A methionine on a helix of the target, a META domain-containing protein from Pedobacter, offers a greasy patch at a site otherwise rich in charged and polar side chains. The binder set against it is a helical minibinder of 93 residues. All structures here are computed, and the effect of each mutation is inferred from a prediction of the interface, not from measurement.

Target sequence: MKTQFLATLVVIAAAFTACKKDNDQNPGDGAALPKGQYRLIEMHQLNAQGKDSATVEFPVSGLSLTFDQAKQTANVSGKPENIQLSGSYTVSDKDGLKDVKISTSKIAPGENDMKVVQFLELGQQFENKGRNVIIHTKDKGYLVFSMQK

Starting binder sequence: SREERIKEQAKELLDEYLDYVQNNRDNDELRREIANKMVDFYVENKDAKKLSKKEKEYLDIVIEMYLSLQSMDENFDYEKKAEEIERRLKRLD

Predicted structure:
Amino acid sequence: MKTQFLATLVVIAAAFTACKKDNDQNPGDGAALPKGQYRLIEMHQLNAQGKDSATVEFPVSGLSLTFDQAKQTANVSGKPENIQLSGSYTVSDKDGLKDVKISTSKIAPGENDMKVVQFLELGQQFENKGRNVIIHTKDKGYLVFSMQK
Amino acid sequence: SREERIKEQAKELLDEYLDYVQNNRDNDELRREIANKMVDFYVENKDAKKLSKKEKEYLDIVIEMYLSLQSMDENFDYEKKAEEIERRLKRLD
């Protein structure tokens, strides 16, 4: 049983909705994704007991997160600390993150560069909190991205 | 001791690095897993009080392996790098 079967069910529901009285609204896309551009502002780290053990703030980070509604992808680009990175996920099941690909510049990373890359590679899902989008790992912690105006 | 723990962890990471480089270079999932362990090692130890010169060297060696994993350069001589790292670890004994 693959997630493709669940994606098929979503497509069927979207097609059914598109055929109903709301046909002159939006044609069936994938699940609605956060709109706008979000900047990394915090990284929250968990200890072995799953408790918040440290928070790193990014007052000047250039790392941004955007979503592509048509492609159903989540995309990151910019500098967390010293390195330039870019990366993408396939969004699945509304808020799941799959197929991570991260590319970084070849310069020596800072500590927070290494941790941010680690969290992005371990990212499993995002949570849309309106002004914030959160990328969650299973047990390492989470990244908080805040909407830019 | 802390220094013995750091030494043992660095040696385990070297073994995983060597196995990846020699046998598994096409396996990106494994590369990510090993790289993540190296980041965990660094994060756990970098803020320890008054790290000794040896302890700092173990951390530096692991960072070199991490950079190697993240670069994935087809022309890089991984065997030569591995021999260099092994020699550095042996000298710290």

In the starting model, the binder's Val39, Tyr42, Ile63 and Tyr66, from its second and third helices, gather around that methionine, Met114. Nearby, the binder's Arg31, Asp40 and Lys46 form salt bridges with the target's Glu121, Lys140 and Glu111, respectively. This design is the initial running best, and every mutation is made on the running best of the moment.

Mutating the binder's Lys46 to Val is predicted to impair binding severely. The lysine lies against the target's Glu111 and pairs with its charge, whereas the valine design cannot be placed reliably on the target. A short, nonpolar side chain probably lacks the reach and polarity to engage the glutamate.

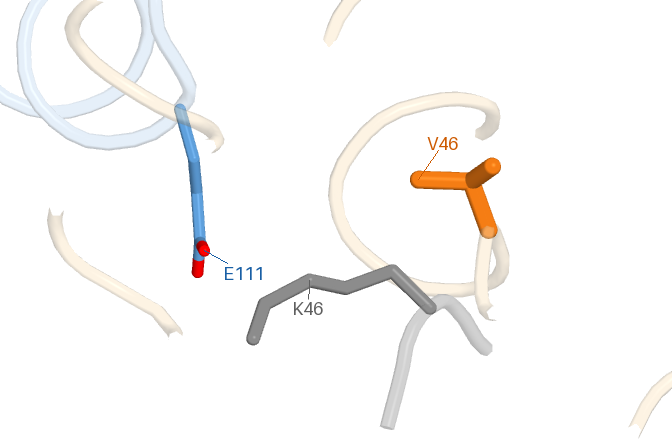
Lys46 to Val, laid onto the earlier pose beside the target's Glu111, with the old side chain gray, the new one orange and target residues blue. Here and below, any dashes link polar atoms that lie close in one sampled model; the text follows the consensus of the predictions, so the two can differ.

With Arg32 to Trp, the modelled interaction gets much weaker. The binder's arginine rests on the target's Glu121, and with tryptophan no dependable arrangement emerges. A rigid, neutral ring may be a poor substitute for a flexible, positive chain beside an acidic residue.

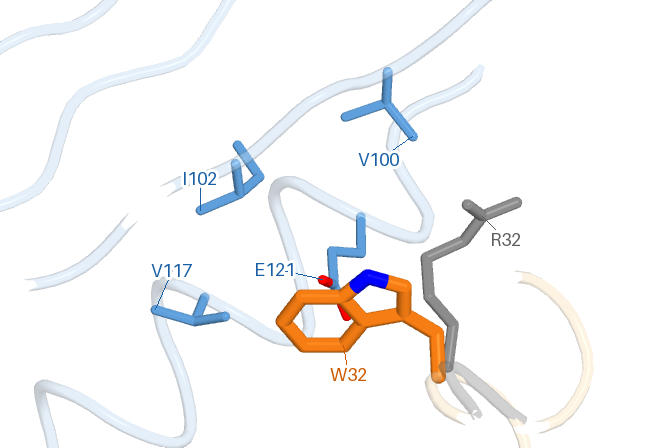
Arg32 to Trp, laid onto the earlier pose, with the target's Val100, Ile102, Val117 and Glu121.

Asn36 to Gln underperforms in silico by a wide margin. The binder's asparagine sits against the target's Gln118, with a hydrogen bond involving the backbone, while the new design's position is uncertain. Since the amide is retained, the extra length may be what fits badly.

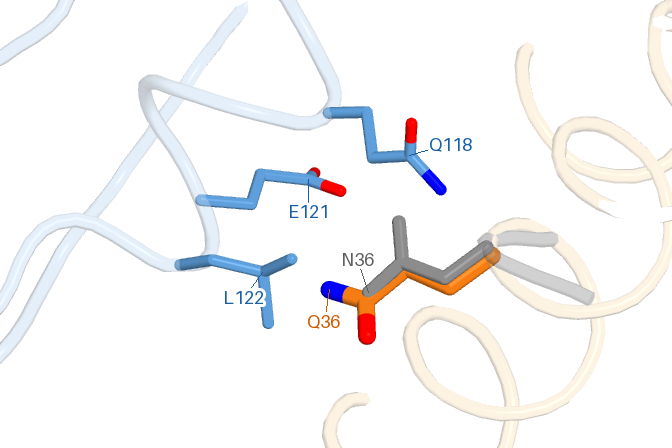
Asn36 to Gln, with the target's Gln118, Glu121 and Leu122.

Gln70 to His, in the binder's third helix, is predicted to improve binding greatly. The glutamine only grazes the target's Val117 and Glu121. Histidine nestles against Ile102, Thr104 and Val117 and hydrogen-bonds to Glu121, while its backbone bonds to that of Thr104. A flat ring with polar nitrogens seems suited to this partly greasy, partly charged spot. Elsewhere, the binder's Asp28 gains a salt bridge with the target's Lys101, and its Arg31 bonds to the backbone of Ile102. This design becomes the running best.

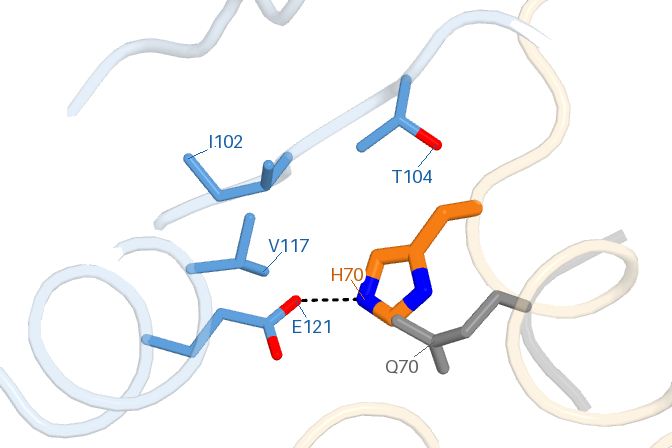
Gln70 to His, with the target's Ile102, Thr104, Val117 and Glu121.

Ser71 to Ile, in the adjoining binder loop, is predicted to be harmful. Serine skims the target's Ser103 and Thr104, and isoleucine merely brushes Lys106. The binder's His70 also loses touch with the target's Ile102, suggesting that the added bulk unsettles its neighbour without finding a pocket of its own.

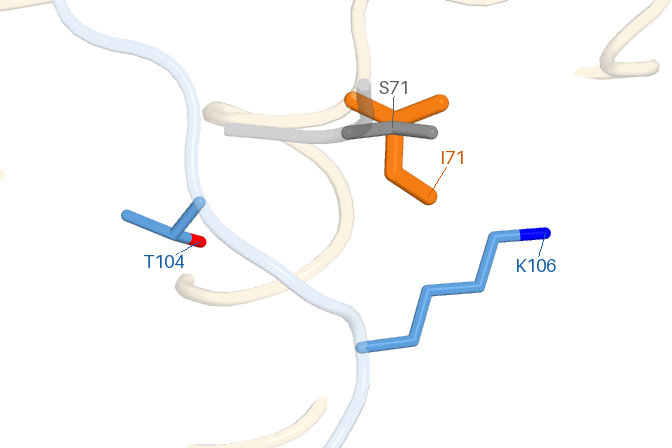
Ser71 to Ile, with the target's Thr104 and Lys106.

The design carrying Ile63 to Arg falls far behind the running best in silico. The binder's isoleucine covers the target's Pro109 and Met114, and arginine trades that packing for a hydrogen bond to the Pro109 backbone. This is probably inadequate payment for putting a charge on a hydrophobic surface.

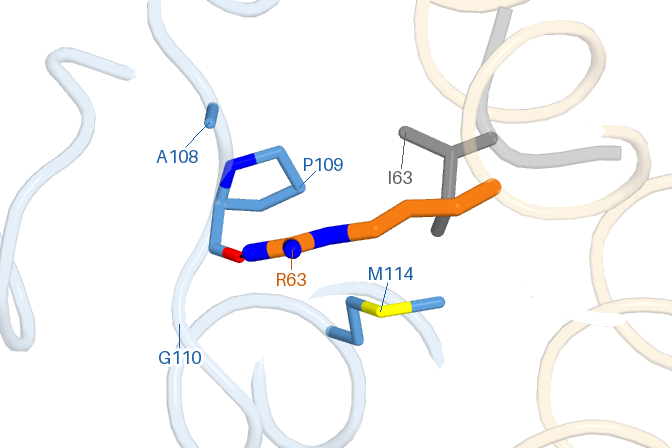
Ile63 to Arg, with the target's Ala108, Pro109, Gly110 and Met114.

Asn36 to Leu makes the modelled interaction much weaker. In the running best, the binder's asparagine hydrogen-bonds to the target's Gln118 and leans on Leu122; with leucine, the binder has no convincing placement. Leucine is similar in shape but has no amide, so polarity appears to matter here as well as length.

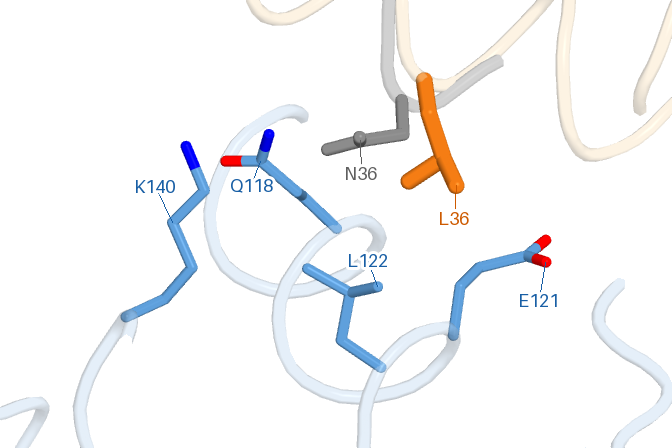
Asn36 to Leu, with the target's Gln118, Glu121, Leu122 and Lys140.

Changing the binder's Asp40 to Tyr is predicted to impair binding heavily. Aspartate hydrogen-bonds to the target's Gln118 and forms a salt bridge with Lys140, but tyrosine hardly meets either. A compact carboxylate can apparently serve both partners in a way that a large, neutral ring cannot.

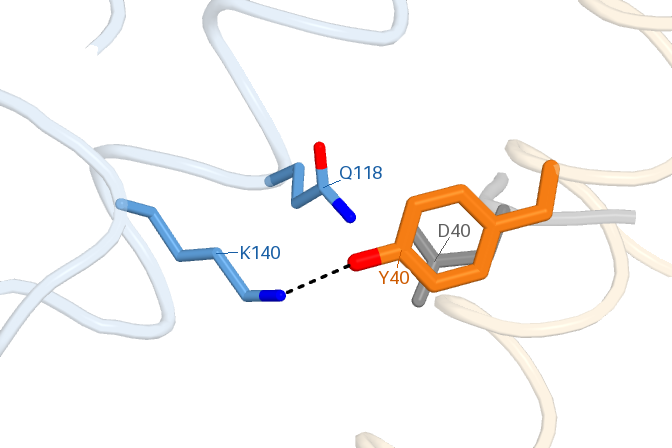
Asp40 to Tyr, with the target's Gln118 and Lys140.

Arg32 to Gln is predicted to be very harmful. Like the arginine in the running best, glutamine bonds to the backbone of the target's Val100 and rests on Glu121, but it no longer packs against Val100. The binder's Asp28 also loses its salt bridge. Taken with the tryptophan result, this suggests that arginine's length and positive charge both contribute.

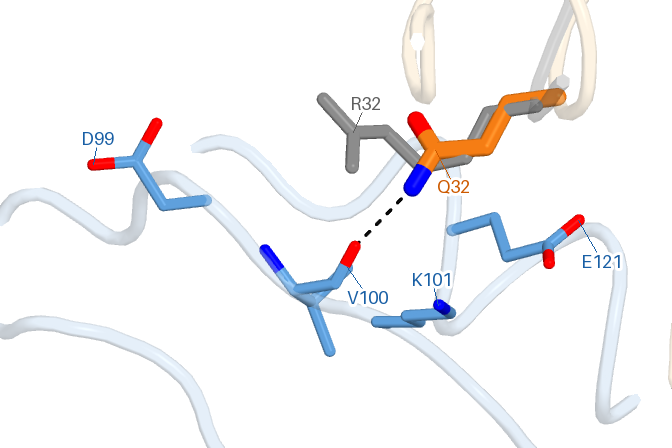
Arg32 to Gln, with the target's Asp99, Val100, Lys101 and Glu121.

When the binder's Asp28 is mutated to Val, the design underperforms badly in silico. Aspartate lies against the target's Lys101 and pairs with its charge, whereas the valine design settles into no trustworthy complex. That ion pair may help secure this end of the second helix.

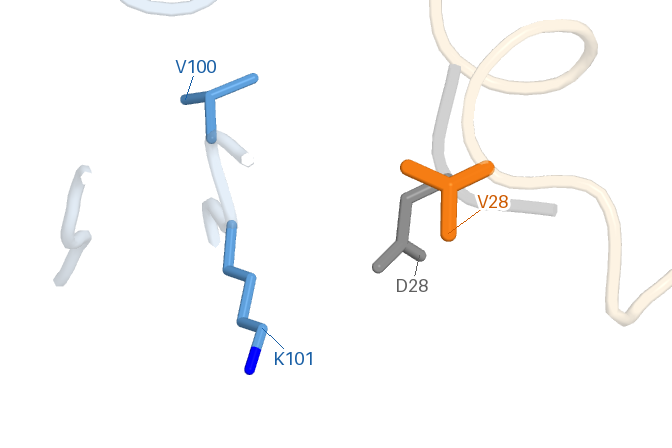
Asp28 to Val, with the target's Val100 and Lys101.

His70 to Asn leaves the modelled interaction far weaker. The binder's histidine packs and hydrogen-bonds between the target's strand and helix, while asparagine makes only glancing contact with Ser103, Thr104 and Glu121. As with the original glutamine, an amide seems unable to fill the space as the ring does.

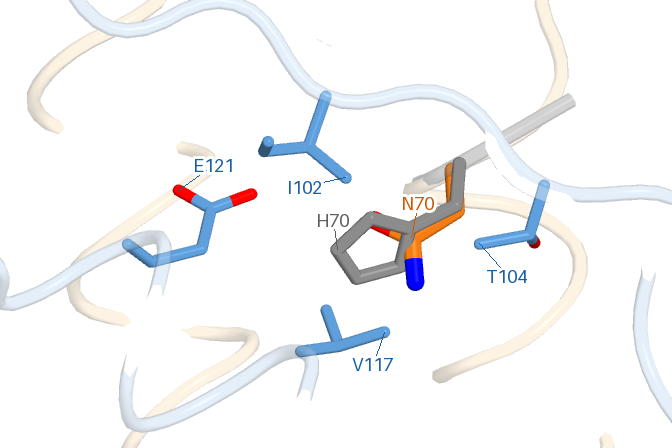
His70 to Asn, with the target's Ile102, Thr104, Val117 and Glu121.

Tyr66 to Phe is predicted to improve binding substantially. The binder's tyrosine packs against the target's Met114; phenylalanine keeps that contact and reaches Val117 too, while the binder's His70 now also lies against Glu121. Removing the hydroxyl plausibly lets the ring settle into nonpolar surroundings, although the binder's Arg31 loses its bond to the target's Ile102 backbone. This design, which retains His70, becomes the running best.

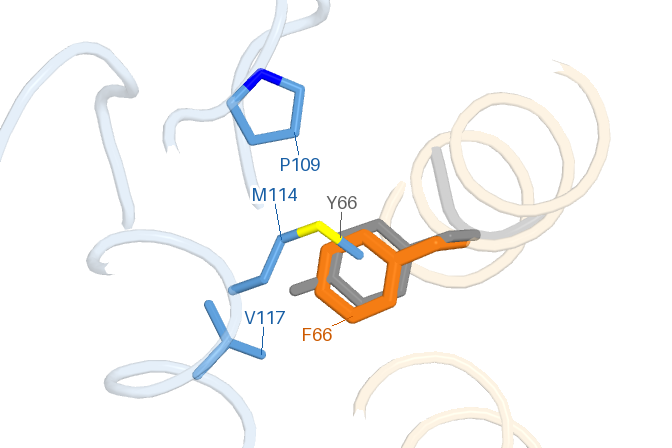
Tyr66 to Phe, with the target's Pro109, Met114 and Val117.

On this background, Asp40 to Tyr is predicted to be very harmful once more. The binder's tyrosine now hydrogen-bonds to the target's Lys140, but aspartate's salt bridge and its bond to Gln118 are gone. A neutral hydrogen bond appears to be no replacement for them.

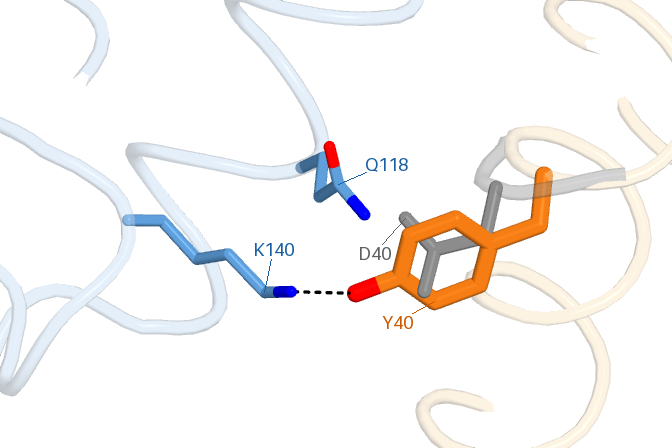
Asp40 to Tyr in the Phe66 design, with the target's Gln118 and Lys140.

Lys46 to Gln is predicted to be harmless, though no improvement, so the running best keeps its lysine. The binder's glutamine still lies against the target's Glu111, with a hydrogen bond in place of the salt bridge. Set beside the valine result, this implies that reach and polarity matter more here than charge.

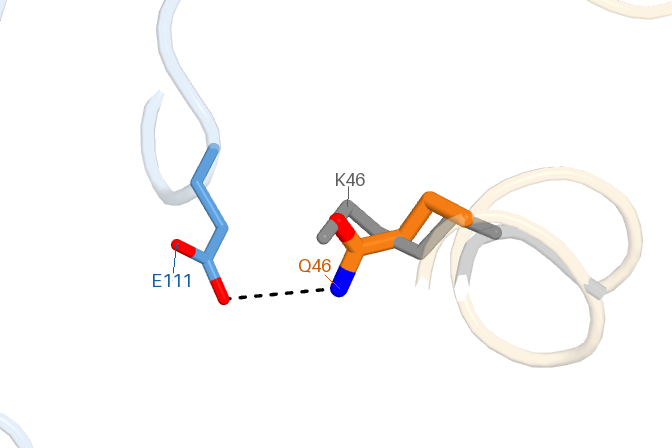
Lys46 to Gln, with the target's Glu111.

Asn36 to Ile greatly underperforms in silico. The binder's isoleucine preserves the packing on the target's Leu122 and the backbone-mediated bond with Gln118, but loses asparagine's other hydrogen bond to Gln118. Together with glutamine and leucine, it points to a need for a short polar side chain.

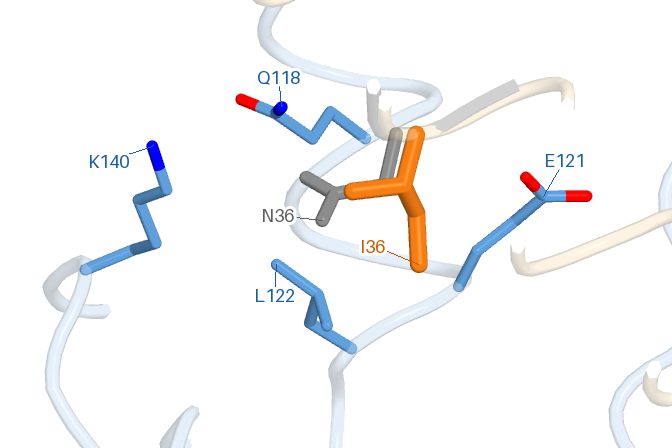
Asn36 to Ile, with the target's Gln118, Glu121, Leu122 and Lys140.

The best design overall carries Gln70 to His and Tyr66 to Phe. It is predicted to bind far better than the starting design, and its interface is modelled with confidence.

Final binder sequence: SREERIKEQAKELLDEYLDYVQNNRDNDELRREIANKMVDFYVENKDAKKLSKKEKEYLDIVIEMFLSLHSMDENFDYEKKAEEIERRLKRLD

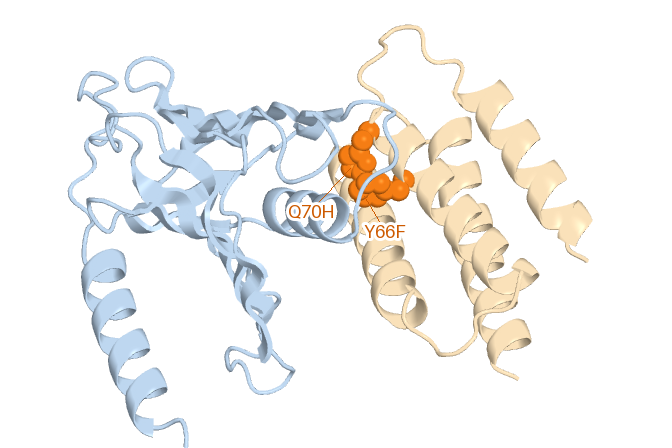
The final complex, with the target pale blue, the binder pale orange and the side chains that differ from the start as orange spheres.

The predictions favor a binder that covers the target's Pro109, Met114 and Val117 with nonpolar side chains: isoleucine at binder position 63 and phenylalanine at 66, supported by Val39, Tyr42 and Leu67, which were not varied. At position 70 they favor histidine, whose ring can pack on the target's Ile102, Thr104 and Val117 while bonding to Glu121.

Around this core, the models prefer closely matched polar residues on the binder: aspartates at 28 and 40 for the target's Lys101 and Lys140, arginine at 32 for Val100 and Glu121, asparagine at 36 for Gln118, and lysine or glutamine at 46 for Glu111. They disfavor hydrophobic or aromatic replacements at these polar positions, glutamine at 32 or 36, a charge at 63, an amide at 70 and branched bulk at 71.